The binder covered a surface of a YqgF/RNase H-like domain-containing protein from Candidatus Peregrinibacteria, made up of a strand, the long loop after it and neighboring helices. Exposed hydrophobic side chains and backbone lay there among charged residues. All structures and binding effects here came from computer models, not from measurement.

Target: MSSPTVLGFDIGTRHTGVAIAFADSGMAVTKDTIDHTSNEELLASIGALVAQHHVKHCILGLPRLPGGEEGGQAAFVRSIGDKLAQKGMKVSYIDERYTTARNSQYDGNAAAACSILTIYLERTKNLT

Starting binder: MTIEEKIEKLKEIAQTNEPSAEIFLGLHQIVRKGKDSKKELKDLYKSVRKIAAETKNKYIKINFENFKRLFRKKYLGDEEVEKLVQ

The predicted pose of the binder on its target:
């Protein structure tokens, strides 16, 4: 029996980085970045991924301002998370200030999503 | 899908800009479950490393870095593996 999969997201206004992992693996892999022009388009794309991989848990990066307060980007992310929760998903948030600054030479959205998901998985494994 | 089949599929993806998530999820399972010998897993790692080094596919490069970390954690304290993944 394979372990359940979880999705991680680096949500932006036009581009959302996507990562996936087995819940007990501790390591994430990238998927295609979602390009979107509306909340409805983003939610539909996330819904398709959730259905494709039978996901019940989404982990979202929460972009805080340098001083730690939540701004408009954080409010946007939380609005997406609220919609996912309304659809029955478990939603968890990772404060992006604690992600290591991984200046990926390859793709910042994909790297950020992997970092977010990896941090979440490391936290859950370290509770054993 | 066998290890060899996964490697051949990864080589195909490496010639594209397509994501490699399903292959790497499979590789993570192989390493995590620990049913294969250390030698087989080391050979797997080397094959994936070579593909990642030669490809321009950004998803494979990112996914290899995570695969390397998984391998390093599995064999923490193993001198041969630490040298291999350095």
């Amino acid at each position: 029996m394979s372990s359940p999969t979880v999705l991680g997201f680096d949500i932006g206004t036009r581009h959302t980085g996507v990562a996936i992992a087995f819940a007990d693996s501790g390591m994430a892999v990238t998927k295609d970045t979602i390009d979107h022009t509306s909340n409805e388009e983003l939610l539909a794309s996330i819904g398709a991924l959730v259905a494709q991989h039978h996901v019940k848990h989404c982990i979202l990066g929460l972009p805080r301002l340098p001083g730690g307060e939540e701004g408009g980007q954080a409010a946007f992310v939380r609005s997406i998370g609220d919609k996912l929760a309304q659809k029955g998903m478990k939603v968890s948030y990772i404060d992006e200030r604690y992600t290591t600054a991984r200046n990926s030479q390859y793709d910042g959205n994909a790297a950020a999503a992997c970092s977010i998901l990896t941090i979440y998985l490391e936290r859950t494994k370290n509770l054993t | 899908m066998t290890i060899e089949e996964k490697i051949e599929k990864l080589k195909e993806i490496a010639q594209t800009n397509e994501p490699s998530a399903e292959i790497f999820l499979g590789l993570h399972q192989i390493v995590r479950k620990g049913k294969d010998s250390k030698k087989e897993l080391k050979d797997l790692y080397k094959s994936v490393r070579k593909i990642a080094a030669e490809t321009k596919n950004k998803y494979i490069k990112i996914n290899f870095e995570n695969f390397k970390r998984l391998f390093r954690k599995k064999y923490l304290g193993d001198e041969e593996v630490e040298k291999l993944v350095q």

The 86-residue minibinder faced this surface mainly with its second and fourth helices. Each variant was built on, and compared with, the best design so far, called the reference.

## Variant 1: position 25

Binder leucine 25, in helix 2, went to isoleucine. The leucine had rested against target Ile20, Phe22 and Val29. When this was modeled, the complex was destabilized. No reliable binding mode emerged, but branching nearer the backbone may have spoiled the hydrophobic fit.

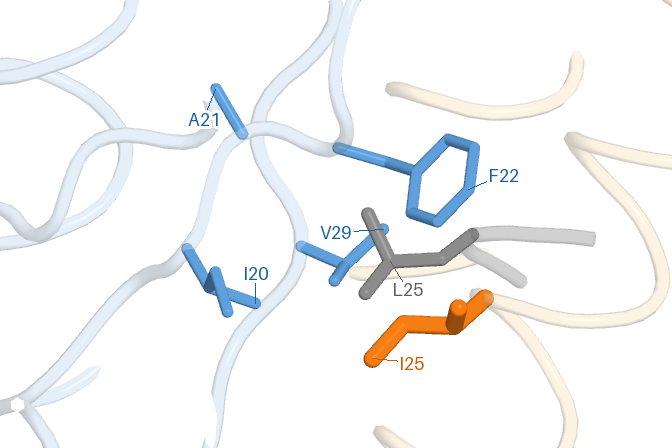
Leucine 25 (gray) to isoleucine (orange), with target Ile20, Phe22 and Val29 in blue. The close-ups each come from a single predicted structure, whose polar contacts are dashed; only those that persist from model to model count as bonds in the text.

## Variant 2: position 22

Glutamate 22 in helix 2, which formed a salt bridge with target Lys31, became lysine. Swapped into the reference, it impaired predicted binding. The binder's placement became uncertain, plausibly because an attraction had turned into a repulsion.

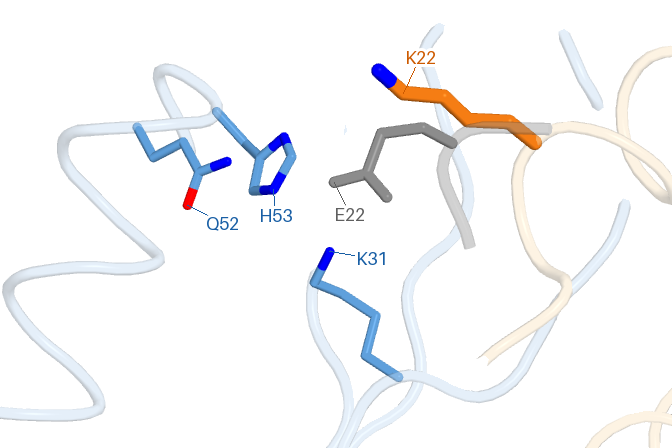
Glutamate 22 to lysine, with target Lys31, Gln52 and His53.

## Variant 3: position 62

Isoleucine 62 in helix 4, lying against target Thr30 and Tyr106, became glutamate. Next to the reference, this variant was predicted to bind worse. Its position was unresolved, though partly burying a carboxylate near target Asp107 would probably be costly.

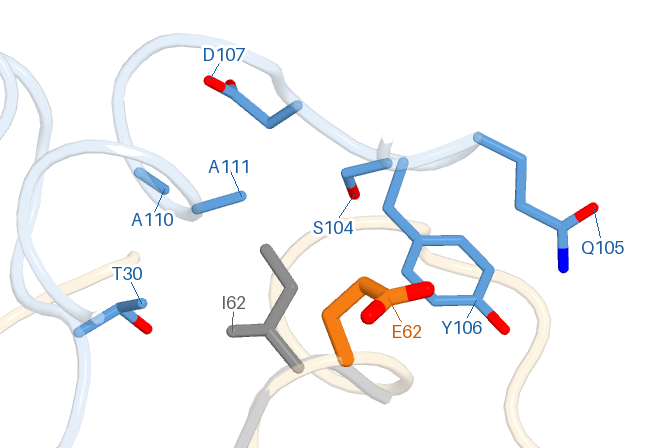
Isoleucine 62 to glutamate, laid onto the earlier design's pose, with target Thr30, Tyr106 and Asp107.

## Variant 4: position 21

Binder alanine 21 in helix 2 went to isoleucine. The alanine only grazed target Ile20, Val29, Thr30 and Lys31. Weaker binding than the reference was expected. No dependable complex was obtained, perhaps because there was little room beyond a methyl group.

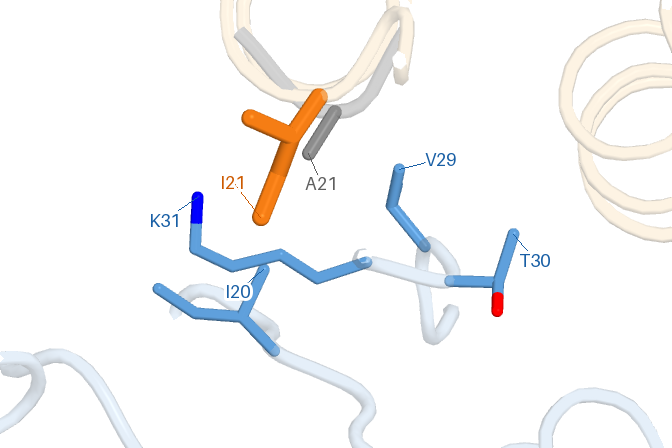
Alanine 21 to isoleucine, with target Ile20, Val29, Thr30 and Lys31.

## Variant 5: positions 29 and 66

Glutamine 29 went to glutamate and asparagine 66 to methionine. The glutamine, in helix 2, had leaned on target Phe22, while the asparagine, in helix 4, hydrogen-bonded to the backbone of target Ala28. With both modeled, the complex was stabilized, and this became the reference.

Binder Glu29 only brushed Phe22, whereas Met66 reached Cys114 and Thr118 on a target helix. That nonpolar contact may have outweighed the lost hydrogen bond, but neither mutation was tested alone.

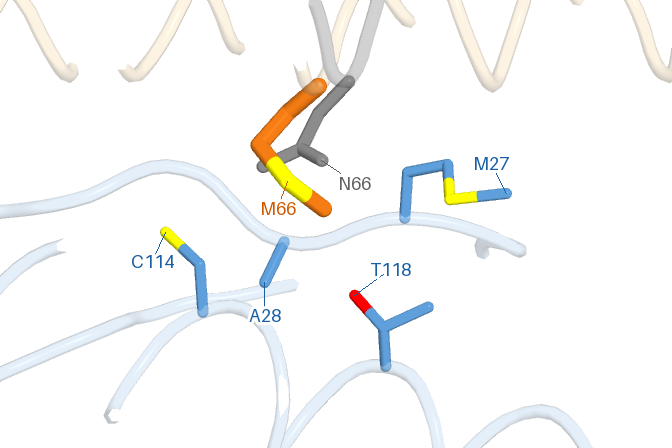
Asparagine 66 to methionine, with target Ala28, Cys114 and Thr118.

## Variant 6: position 62

Isoleucine 62, now nestled against target Thr30, Ala110 and Ala111, became tyrosine. The change weakened computed binding. The ring touched target Thr30, Tyr106, Ala111 and Cys114, and polar contacts appeared elsewhere, but binder Met66 lost Cys114 and binder Tyr59 lost Thr30. The larger side chain seemed to displace its own neighbors.

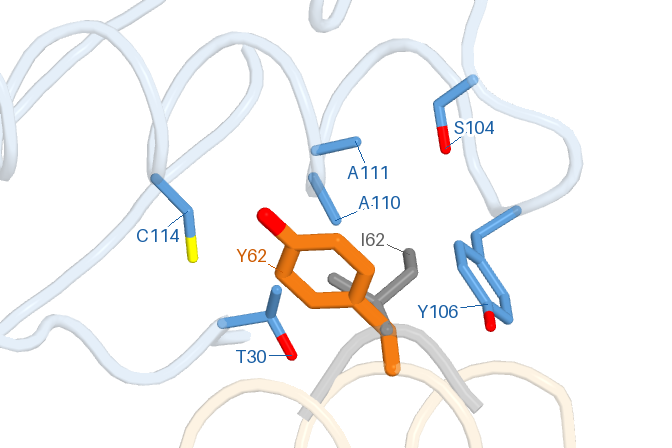
Isoleucine 62 to tyrosine, with target Thr30, Tyr106, Ala111 and Cys114.

## Variant 7: position 66

Methionine 66, which contacted target Cys114 and Thr118, became isoleucine. This variant was predicted to bind far worse than the reference. It could not be placed reliably. Hydrophobicity alone was apparently insufficient, and methionine's unbranched reach may have mattered.

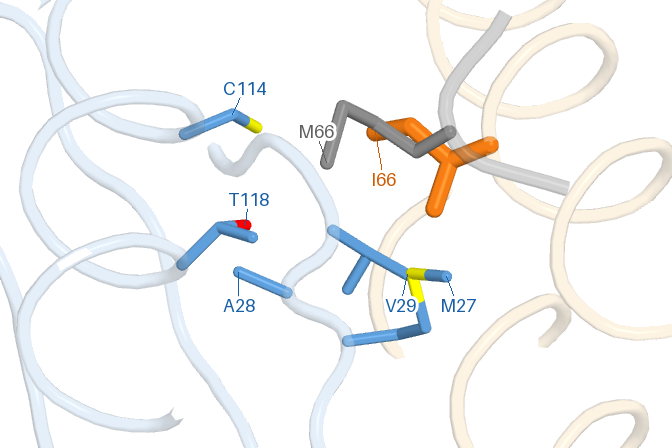
Methionine 66 to isoleucine, with target Ala28, Cys114 and Thr118.

## Variant 8: positions 61 and 70

In helix 4, lysine 61 went to serine and leucine 70 to glutamate. They had touched target Tyr106 and Met27, respectively. The pair was expected to bind more weakly than the reference. The geometry was uncertain, and either shortening the lysine or putting a charge beside Met27 could have been responsible.

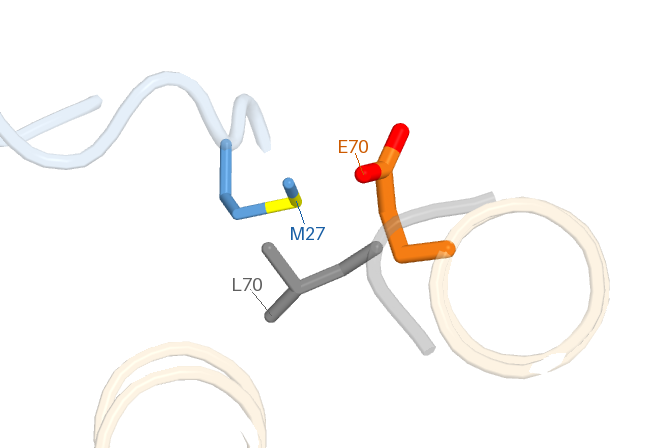
Leucine 70 to glutamate, with target Met27.

## Variant 9: positions 25 and 65

Leucine 25 went to tyrosine and glutamate 65, in helix 4, to phenylalanine. The leucine had covered target Phe22 and Val29, and the glutamate lay against target Tyr106. In the model, the complex was greatly destabilized. No convincing arrangement resulted. Crowding at 25 would fit with a shape-sensitive site, but the phenylalanine could also have contributed.

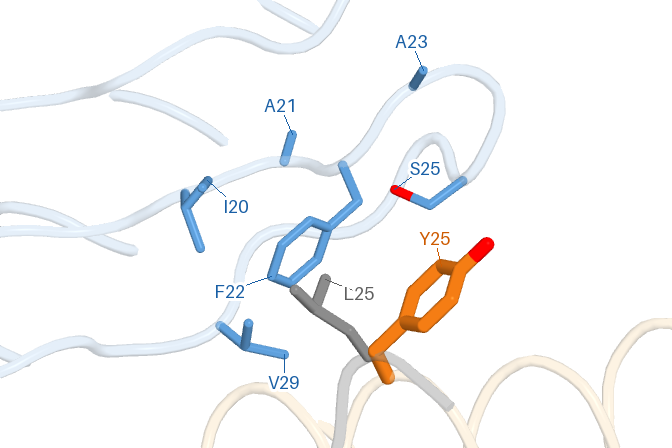
Leucine 25 to tyrosine, with target Ile20, Phe22 and Val29.

## Variant 10: position 62

Isoleucine 62, against target Thr30, Ala110 and Ala111, became lysine. Placed in the reference, it reduced predicted binding. Of those partners the lysine kept only Ala111, and binder Lys61 lost target Tyr106. With both charges faring poorly, the site seemed to need nonpolar filling.

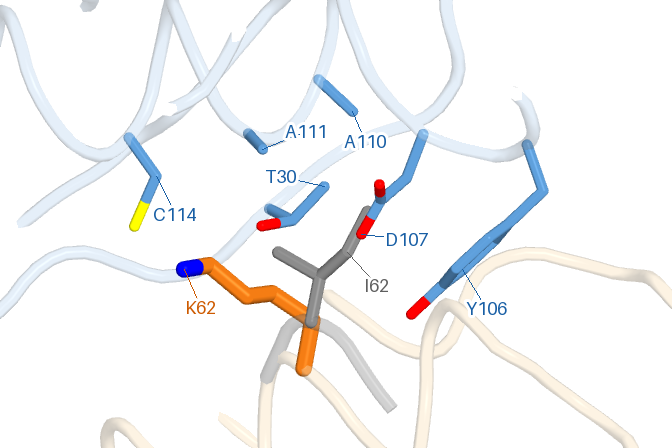
Isoleucine 62 to lysine, with target Thr30, Ala110 and Ala111.

## Variant 11: positions 21 and 28

In helix 2, alanine 21 went to valine and histidine 28 to leucine. The alanine had skimmed target Val29, Thr30 and Lys31, and the histidine sat on target Met27 and Val29. Compared with the reference, modeled binding was much worse. No trustworthy structure came out. Extra bulk at 21 was a likely suspect, though losing the histidine ring could have hurt too.

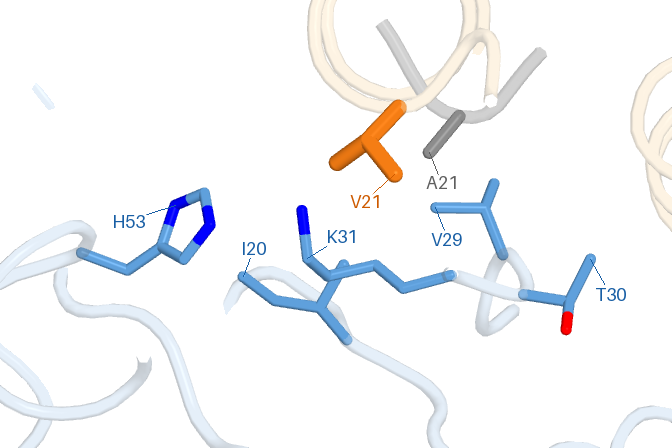
Alanine 21 to valine, with target Val29, Thr30 and Lys31.

## Variant 12: positions 59 and 62

In helix 4, tyrosine 59 went to asparagine and isoleucine 62 to tryptophan. The tyrosine had contacted target Thr30 and Asp32, and the isoleucine Thr30, Ala110 and Ala111. Binding was expected to fall below that of the reference.

Both new residues made only glancing contact, Asn59 with target Thr30 and Trp62 with Thr30, Tyr106 and Ala110. Despite polar gains elsewhere, binder Leu25 lost target Val29 and Lys61 lost Tyr106. Either mutation might have loosened the fit.

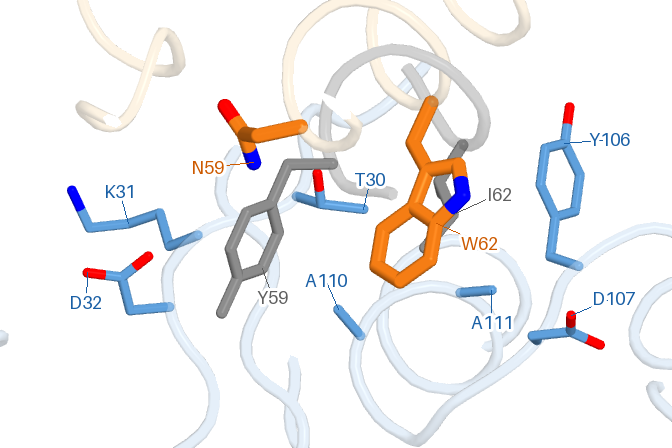
Isoleucine 62 to tryptophan and tyrosine 59 to asparagine, with target Thr30, Asp32 and Ala110.

## Variant 13: position 21

Alanine 21 to isoleucine was tried again, now alongside binder Glu29 and Met66. The alanine lightly touched target Val29, Thr30 and Lys31. When it was modeled, the complex was strongly destabilized. Placement was again unreliable, suggesting that alanine's light contact reflected tight clearance rather than an empty pocket.

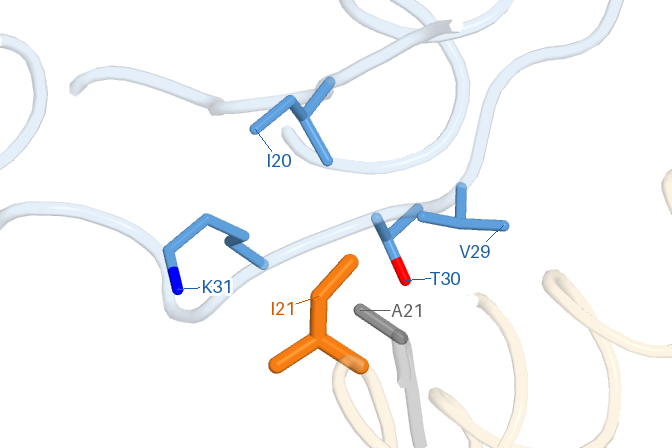
Alanine 21 to isoleucine, with target Val29, Thr30 and Lys31.

## Variant 14: position 73

Lysine 73 in helix 4 became arginine. In the reference, the lysine sat near the like charge of target Lys125. The swap boosted predicted binding and was carried forward.

Arg73 remained near Lys125, but hydrogen-bonded to the backbone of target Ser25 and lay against Gly26 and Met27. Its broad guanidinium group probably gripped the loop well enough to offset binder Lys61 losing target Tyr106.

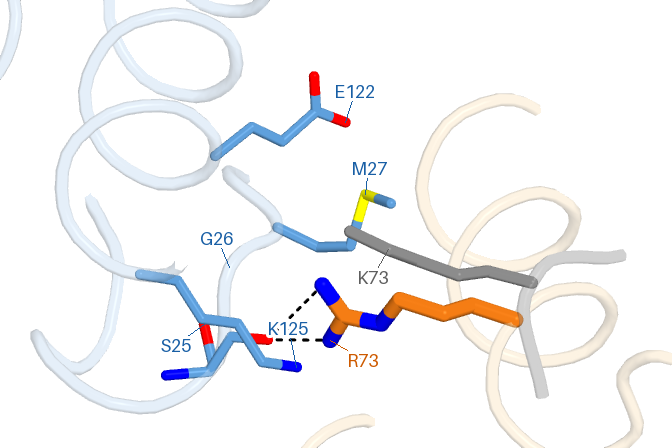
Lysine 73 to arginine, with target Ser25, Gly26, Met27 and Lys125.

## Variant 15: position 62

Isoleucine 62, here touching target Thr30 and Ala111, became phenylalanine. Next to the reference, predicted binding was far worse. The ring added target Tyr106 and Cys114, yet binder Tyr59 lost Thr30, as it had with tyrosine at 62. That pointed to ring bulk rather than the hydroxyl, although the contacts did not explain so large a drop.

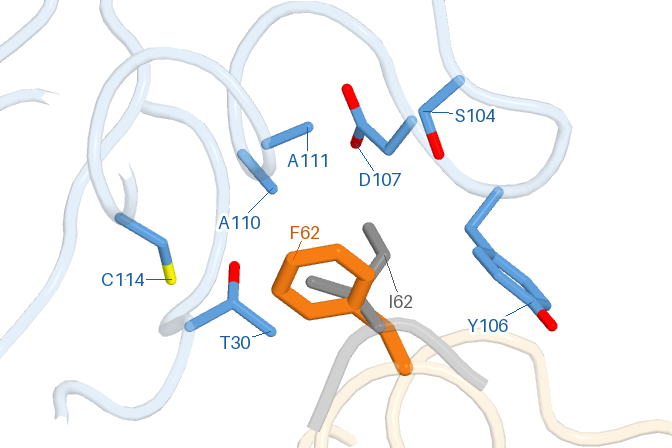
Isoleucine 62 to phenylalanine, with target Thr30, Tyr106, Ala111 and Cys114.

## Variant 16: positions 59 and 66

Tyrosine 59 went to asparagine and methionine 66 to arginine. The tyrosine had rested on target Thr30 and Asp32, and the methionine on target Ala28, Cys114 and Thr118. Much weaker binding than the reference was expected. The binder had no well-defined position. Losing the ring, charging a largely nonpolar site, or both could account for this.

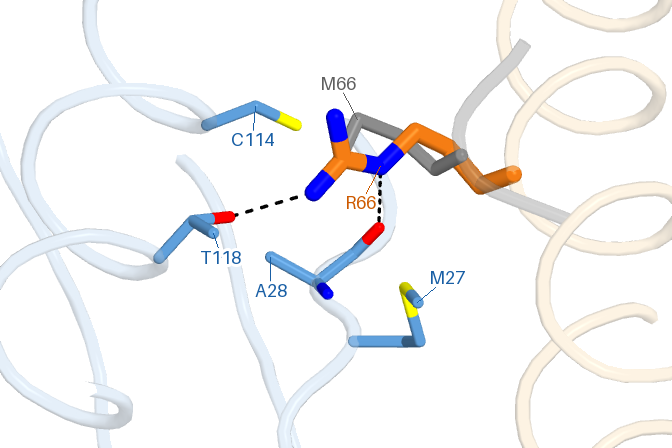
Methionine 66 to arginine, with target Ala28, Cys114 and Thr118.

## Variant 17: position 70

Leucine 70, beside target Met27, became tyrosine. The modeled complex was less stable. Tyr70 kept Met27, and some contacts formed elsewhere, including binder Phe67 with Met27. However, binder Leu25 lost target Ile20, His28 lost Val29, and Arg32 lost its salt bridge to Asp24. The ring may have shifted the binder at the expense of helix 2.

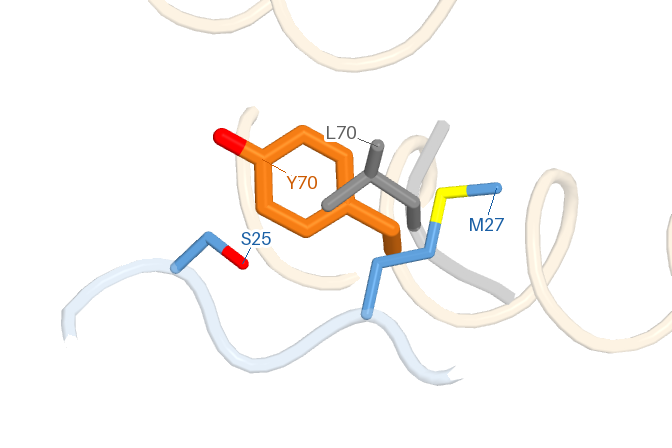
Leucine 70 to tyrosine, with target Ser25 and Met27.

## Variant 18: position 19

Proline 19, in the loop before helix 2, became serine. The proline had leaned on target Asp32. Introduced into the reference, the change greatly strengthened predicted binding, and it was kept.

Ser19 touched target Lys31 and hydrogen-bonded to Asp32 through both backbone and side chain. Proline lacks an amide hydrogen and a hydroxyl, so supplying these donors was the likely benefit. Binder Arg73 lost some contact with target Gly26, but Leu25 reached target Ala21, Lys33 formed a salt bridge with target Asp24, and Arg32 bonded to that aspartate's backbone.

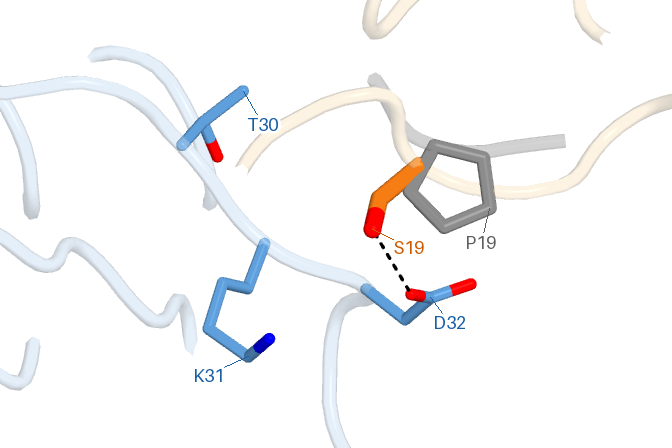
Proline 19 to serine, with target Thr30, Lys31 and Asp32.

## What this target wants

The best design was variant 18, carrying Ser19, Glu29, Met66 and Arg73. It had a confidently modeled interface and was predicted to bind far better than the starting binder.

Final binder: MTIEEKIEKLKEIAQTNESSAEIFLGLHEIVRKGKDSKKELKDLYKSVRKIAAETKNKYIKINFEMFKRLFRRKYLGDEEVEKLVQ

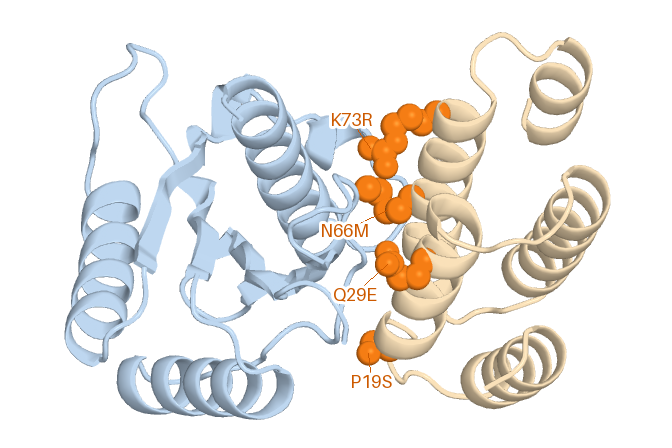
The final complex, with the target pale blue, the binder pale orange and side chains differing from the start as orange spheres.

The predictions favored a closely fitted nonpolar center. On the binder, that meant leucine at 25 over target Ile20, Phe22 and Val29, compact isoleucine at 62 between Thr30 and Ala111, flexible methionine at 66 reaching Cys114, and leucine at 70 beside Met27. Binder Phe24, His28 and Tyr59 added contact along the loop, though none was tested alone.

Around that center, the models favored hydrogen-bond donors: serine at 19 for target Asp32 and arginine at 73 for the backbone of Ser25 and Gly26. In the final model, binder Asn63 also bonded to the backbone of target Thr30, and Arg32 and Lys33 paired with target Asp24. The value of Glu29 remained unclear.

The predictions argued against enlarging binder Ala21, putting isoleucine at 25 or 66, placing rings or charges at 62, using tyrosine at 70, and making position 22 positive beside target Lys31.